Q: The target is a VapC family toxin of a type II toxin-antitoxin system from Spirosomataceae: MIYFDTDVLINYLIEQDSVKNQKAIQLYQEASKNGVFFCSLLCLQEAAFVLARLKVSANDIKTMVDGLMTSQTVNYDVVNYRRAIELARKIGFQNINDCIHTALAETHCKELYTFNQSDFKKIQKHTQLK

The starting binder is a nanobody, numbered sequentially along its chain: EVQLVESGGGLVEAGGSLRLSCVASGLTLSNFSTAWFRQVPGQEREFVSHIRFGDDSTYYADSVKGRFTISRDNAKNAMYLQMNELKPDDTAVYYCAATLNLFTEFYGDRLYAFWGQGTQVTVSS

Folding the sequences together gives this model.
Amino acid sequence: MIYFDTDVLINYLIEQDSVKNQKAIQLYQEASKNGVFFCSLLCLQEAAFVLARLKVSANDIKTMVDGLMTSQTVNYDVVNYRRAIELARKIGFQNINDCIHTALAETHCKELYTFNQSDFKKIQKHTQLK
Amino acid sequence: EVQLVESGGGLVEAGGSLRLSCVASGLTLSNFSTAWFRQVPGQEREFVSHIRFGDDSTYYADSVKGRFTISRDNAKNAMYLQMNELKPDDTAVYYCAATLNLFTEFYGDRLYAFWGQGTQVTVSS
């Protein structure tokens, strides 16, 4: 499975940056074709908030998040939370959501896709994710 | 796994009719904007028609307006293209496509994430 971070999902759903949008479409298509697309309820929650800030209509937001949801979509649990706290202790609690994304990806996936490489560089030292 | 499968293509005389079907698996088609494109070998894909997610509004290329009707059956997870008054210029491979992208250009094939394998439509004079 491949964990799609919220930033990649947003760049698929809305064309804000032409290059990132085309890359996100390609990544989503390839992962879905191969049955390895993964996103969490935390990603969908964050995406819904961002889409609302971008003034996407409530009906369109509902349709988009429903369309991304799969049978593999899960929320984090206490084990993921404890792992995320361990990561945040090392890299800073201001990054707690990225630590939760990482903990979920460690449990369910082999890779994590992000367009925000700088934020994840600190986490990469403490995880085996690619 | 997401799969779109077209059917209903074939050989038909000019003035005749065909109905194309696209059945989806691995996604709920009603949550997606869906489209038909067509392609003649050696040419770029040409937009034919689409249904927008949300409000189900429909759009048609000028070359097919009044002759083609796009529709969707959510219970069967399927999309259709009813093609009437067919002309030799309608000869092409027809593809169904789907996307969740919120787009301002409905006609660009680059915005569609999922594609079928295509079905051949041949209109004889």

Where does it sit?

A: On a mostly helical surface, including target Y12 to E15, N21 to S32 and D60 to L68. The binder's CDR3 makes most contacts, helped by CDR1, CDR2 and the N-terminus. All structures and binding outcomes here are computed, not measured.

Q: The first trial makes the replacements L111→F and Y112→D in CDR3. L111 grazes target E15, N21 and I25, and Y112 grazes I25. Is that a predicted gain or loss?

A: A loss, so the start remains the running best. No reliable pose emerges, and such light original contacts do little to explain why.

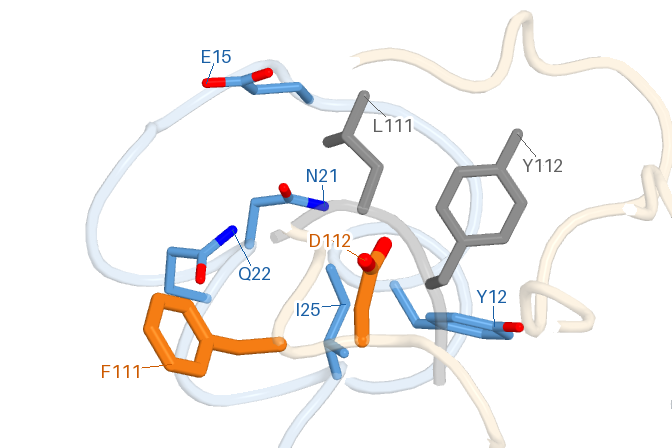
L111→F and Y112→D overlaid on the earlier pose near target E15, N21 and I25, with old side chains gray, new ones orange and target residues blue. In every panel, a dashed line is a polar contact in that particular model; only those that persist from model to model count as bonds in the text.

Q: Next come N101→I, R110→T and Y112→L. N101 hydrogen-bonds to target Y12's backbone, R110 salt-bridges to E15 and holds Q22, and Y112 brushes I25. Does predicted affinity improve?

A: No, it drops, and the placement is uncertain. Isoleucine cannot make a side-chain hydrogen bond and threonine has no charge, so lost polar contacts are a plausible cause.

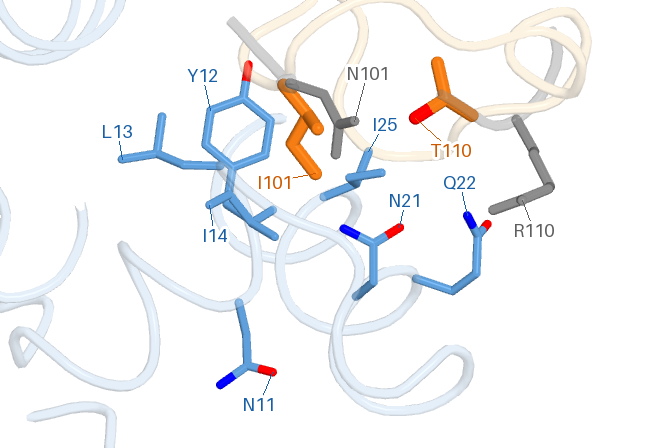
N101→I and R110→T overlaid on the earlier pose near target Y12 and Q22.

Q: I can only afford variants predicted to bind better. Take N31→I in CDR1, with N101→T and L111→K. N31 rests on target G67, N101 bonds to Y12's backbone, and L111 skims E15, N21 and I25. Does this qualify?

A: It qualifies. Predicted binding rises greatly, making this the running best. I31 lies against target T63, and T101 keeps the backbone bond. K111 hydrogen-bonds to N21 and takes over R110's salt bridge to E15. A polar residue probably suits those neighbors better than leucine, but no replacement can be credited alone.

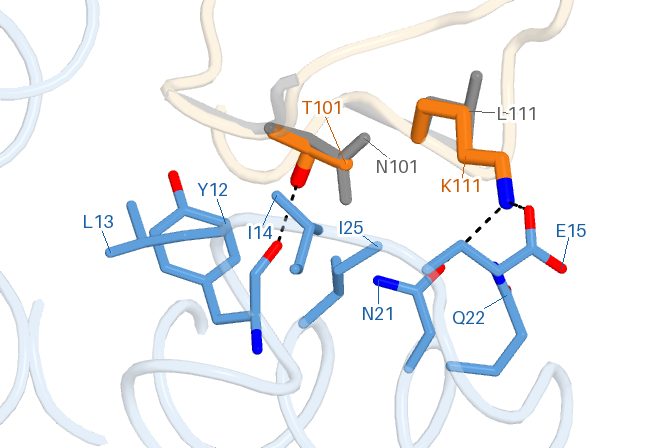
N101→T and L111→K near target Y12, E15 and N21.

Q: Binder L102 pairs backbones with target L13 and nestles against I14, V56 and M64. Does L102→F leave predicted binding unchanged?

A: No, it falls sharply, with no dependable pose. This hydrophobic hollow probably fits leucine but lacks room for a ring.

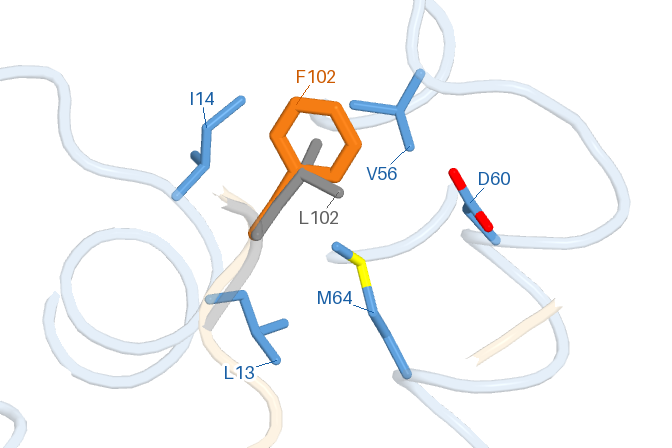
L102→F near target I14, V56 and M64.

Q: Now F53→L in CDR2, with T99→W and A113→L. F53 covers target D60, T63 and M64, and T99 hydrogen-bonds to Y12. A113 touches Y12 and bonds through its backbone to Q29. Gain or loss in the model?

A: A large loss, without a trustworthy pose. Enlarging two small residues beside Y12 may crowd it, though the effects cannot be separated.

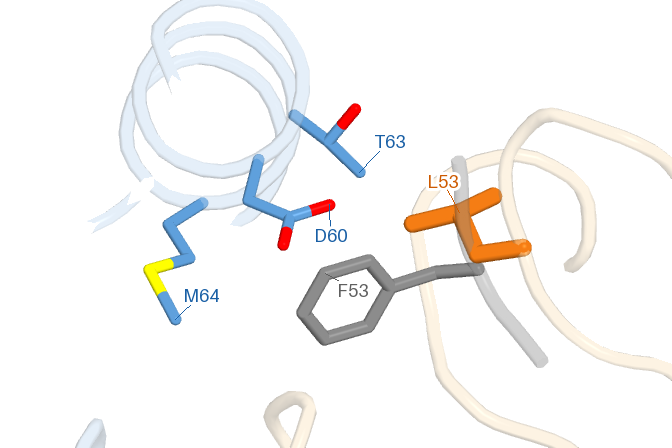
F53→L overlaid on the earlier pose near target D60, T63 and M64.

Q: Binder L100 makes a backbone hydrogen bond to target Y12 and sits against Y12, G67 and L68. Could you tell me whether L100→I improves computed affinity?

A: No, it drops steeply, and the binder finds no convincing position. Isoleucine is the same size but branches nearer the backbone, so shape seems to matter as well as hydrophobicity.

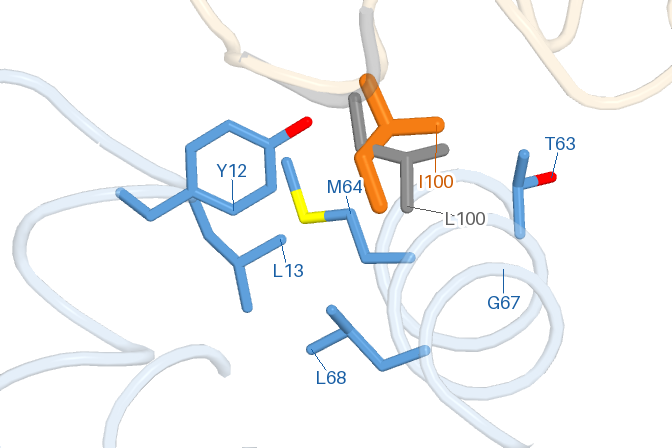
L100→I near target Y12, G67 and L68.

Q: Consider F32→P, F53→W and R110→Y. F32 lightly touches target Y12, Y28 and G67, and F53 covers D60, T63 and M64. R110 leans on Q22, bonding to it through the backbone. Is this worth my budget?

A: It isn't. Predicted binding goes far down, and the pose is unresolved. Proline could distort CDR1, or either new ring could fit poorly.

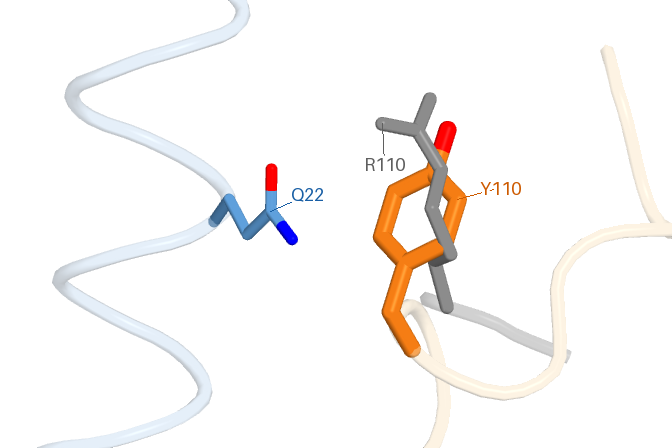
R110→Y near target Q22.

Q: Does F53→W alone, at that same D60, T63 and M64 patch, leave predicted binding unchanged?

A: No, it falls heavily, again without a reliable pose. Tryptophan is probably too bulky here, and could by itself account for the previous result.

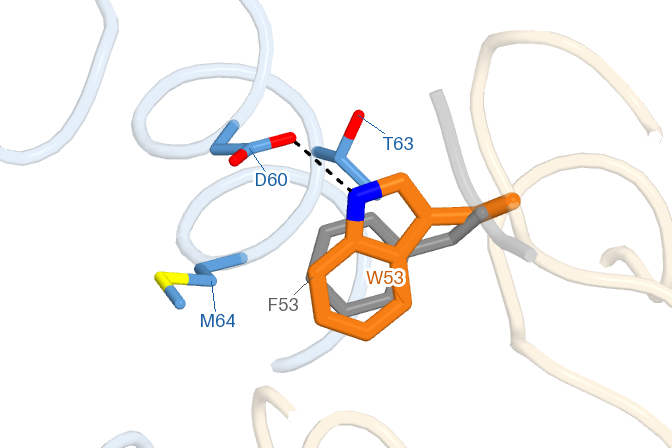
F53→W near target D60, T63 and M64.

Q: What about L100→F, T101→M and L102→G? The old residues hydrogen-bond to target Y12 and L13, while the leucines contact G67, L68, I14, V56 and M64. A predicted gain or loss?

A: A large loss, with no settled placement. Phenylalanine may crowd its site, methionine lacks threonine's hydroxyl, and glycine would leave the hollow empty. Any of these could contribute.

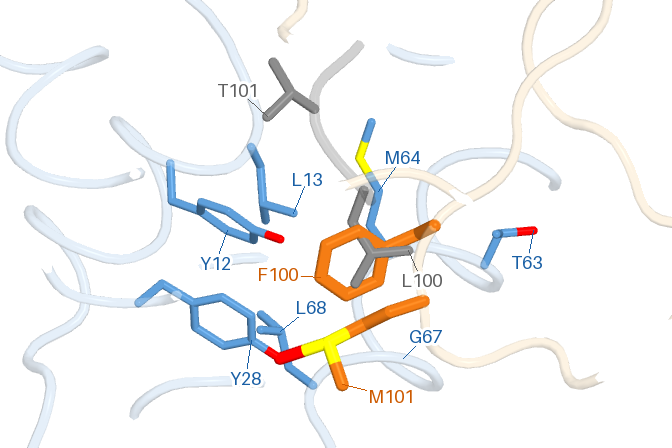
L100→F and T101→M near target Y12, G67 and L68.

Q: Do L100→Y and L102→F improve modelled affinity? L100 lies against target Y12, G67 and L68, and L102 against I14, V56 and M64.

A: No, it drops a long way, and no credible pose appears. L102→F already does that alone, so this says little about tyrosine at 100.

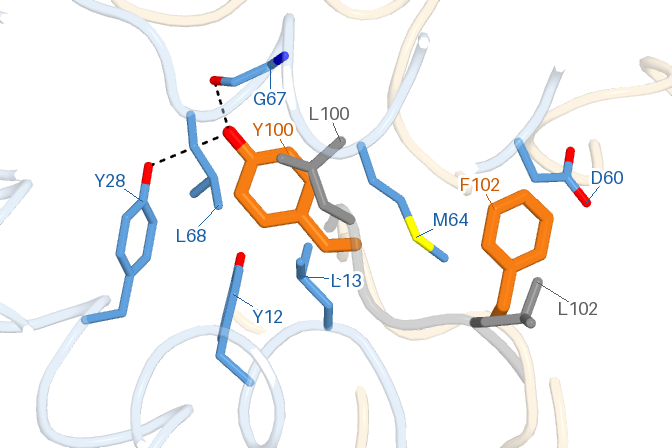
L100→Y and L102→F near target Y12, M64 and L68.

Q: F53→M replaces the ring lying over target D60, T63 and M64. Does it qualify for my budget?

A: It does. Predicted binding goes up, and this becomes the running best. M53 keeps T63 and M64 but leaves D60. A slim, flexible chain may follow the helix better while keeping hydrophobic bulk away from the aspartate.

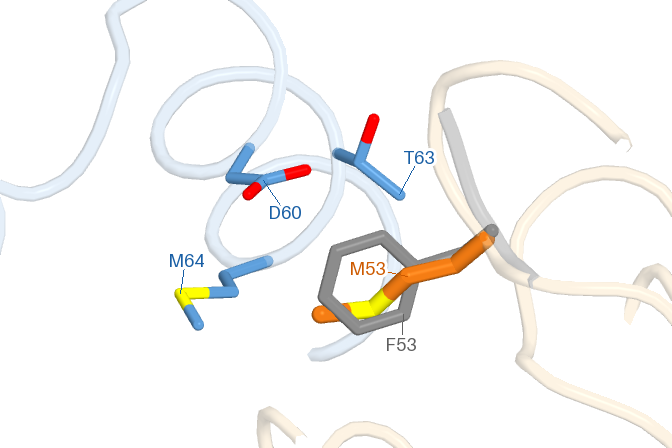
F53→M near target D60, T63 and M64.

Q: Next are I31→V, F32→W and T101→S. I31 now touches target T63 and D66, F32 grazes Y12, Y28 and G67, and T101 bonds to Y12's backbone. Is predicted binding unchanged?

A: No, it goes down. V31 keeps both contacts, W32 presses on Y28, and S101 keeps the bond while also touching Y12. Elsewhere, hydrogen bonds from binder V2 to target S32 and from binder T99 to Y12 disappear. The larger ring may shift the binder, but its role is not isolated.

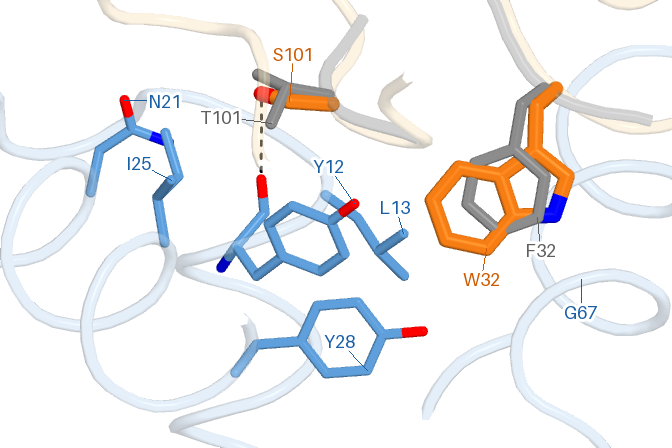
T101→S and F32→W near target Y12, Y28 and G67.

Q: Would F32→Y, adding a hydroxyl to the ring that skims target Y12, Y28 and G67, be a computed gain or loss?

A: Neither, so the running best keeps F32. Y32 hydrogen-bonds to Y28 and G67's backbone, and binder E1 meets target K33. T99 loses its bond to Y12, which may offset those additions.

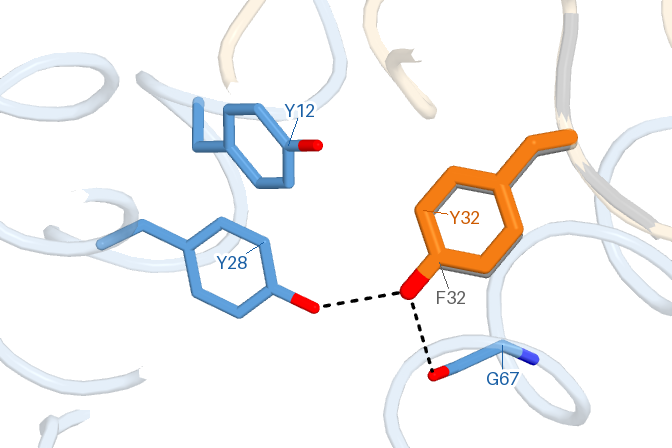
F32→Y near target Y12, Y28 and G67.

Q: Binder K111 salt-bridges to target E15 and hydrogen-bonds to N21. Does K111→H improve predicted affinity?

A: Yes, and it becomes the running best. H111 lies against E15 and hydrogen-bonds to it, while R110 regains its salt bridge there. That outweighs losing the N21 bond, T99's bond to Y12 and R110's packing against Q22. Histidine may let both residues engage E15, where lysine competed with arginine.

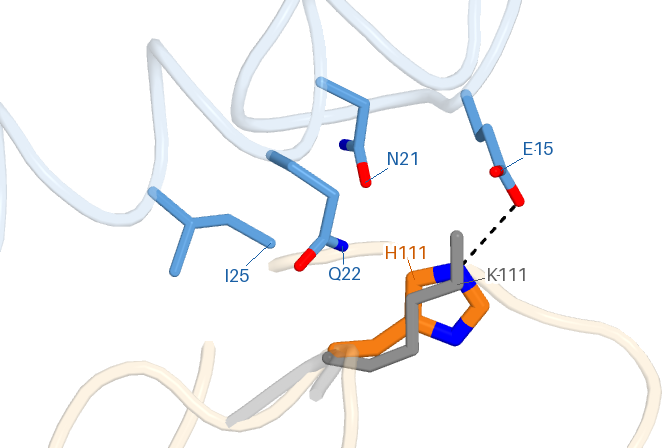
K111→H near target E15, N21 and Q22.

Q: Take I31→N with F32→Y. I31 touches target T63 and D66, and F32 brushes Y12, Y28 and G67. Does the pair earn a place in my budget?

A: It does. Predicted binding rises, giving a new running best. The restored N31 rests on D66 and G67, and Y32 bonds to Y28 and G67's backbone. Binder L100 gains contact with L13, while binder G54 loses a backbone bond to target N59. Tyrosine's earlier neutral result suggests context matters: N31 may accommodate it better, or its bonds may count for more with T99's already gone.

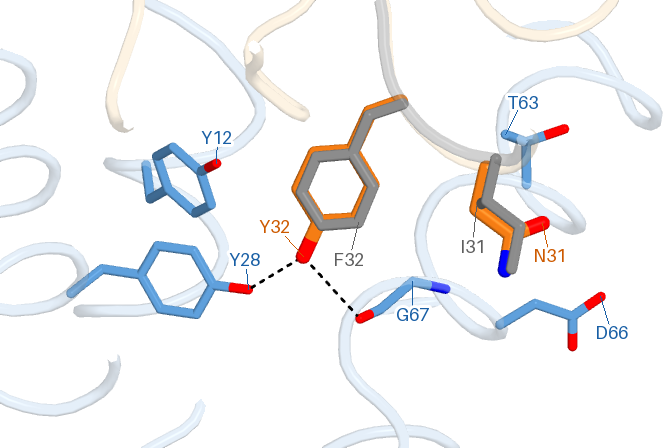
I31→N and F32→Y near target Y28, D66 and G67.

Q: Which design is best overall?

A: That one, carrying F32→Y, F53→M, N101→T and L111→H. It has a confidently modelled interface and is predicted to bind far better than the start: EVQLVESGGGLVEAGGSLRLSCVASGLTLSNYSTAWFRQVPGQEREFVSHIRMGDDSTYYADSVKGRFTISRDNAKNAMYLQMNELKPDDTAVYYCAATLTLFTEFYGDRHYAFWGQGTQVTVSS

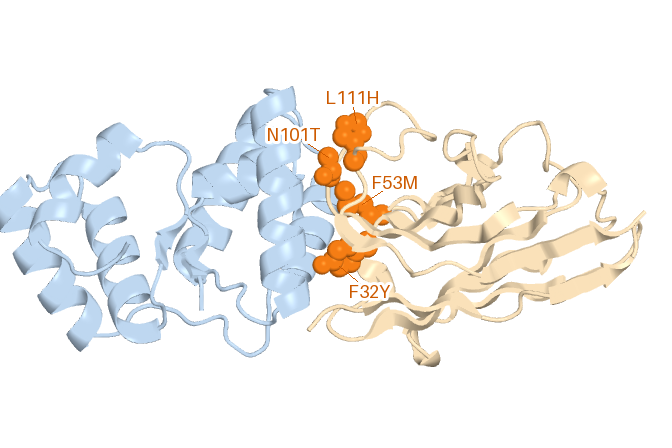
The final complex, with the target pale blue, the binder pale orange and side chains that differ from the start as orange spheres.

Q: What does this target want from a binder?

A: The predictions favor a CDR3 core with leucines at 100 and 102, anchored by backbone hydrogen bonds to target Y12 and L13. Between them belongs a small hydrogen-bond donor such as threonine. Target E15 suits arginine at 110 alongside histidine at 111, and target T63 and M64 suit flexible methionine at 53. Tyrosine at 32, paired with asparagine at 31, supplies bonds to target Y28 and G67.

The modelled interface also retains binder R52's salt bridge to D60, A113 against Y12, and V2 and F114 against target S32. The predictions argue against isoleucine at 100, phenylalanine at 102 and tryptophan at 53. Less certainly, they discourage enlarging binder residues 99 and 113 or removing the hydrogen-bond donor at 101.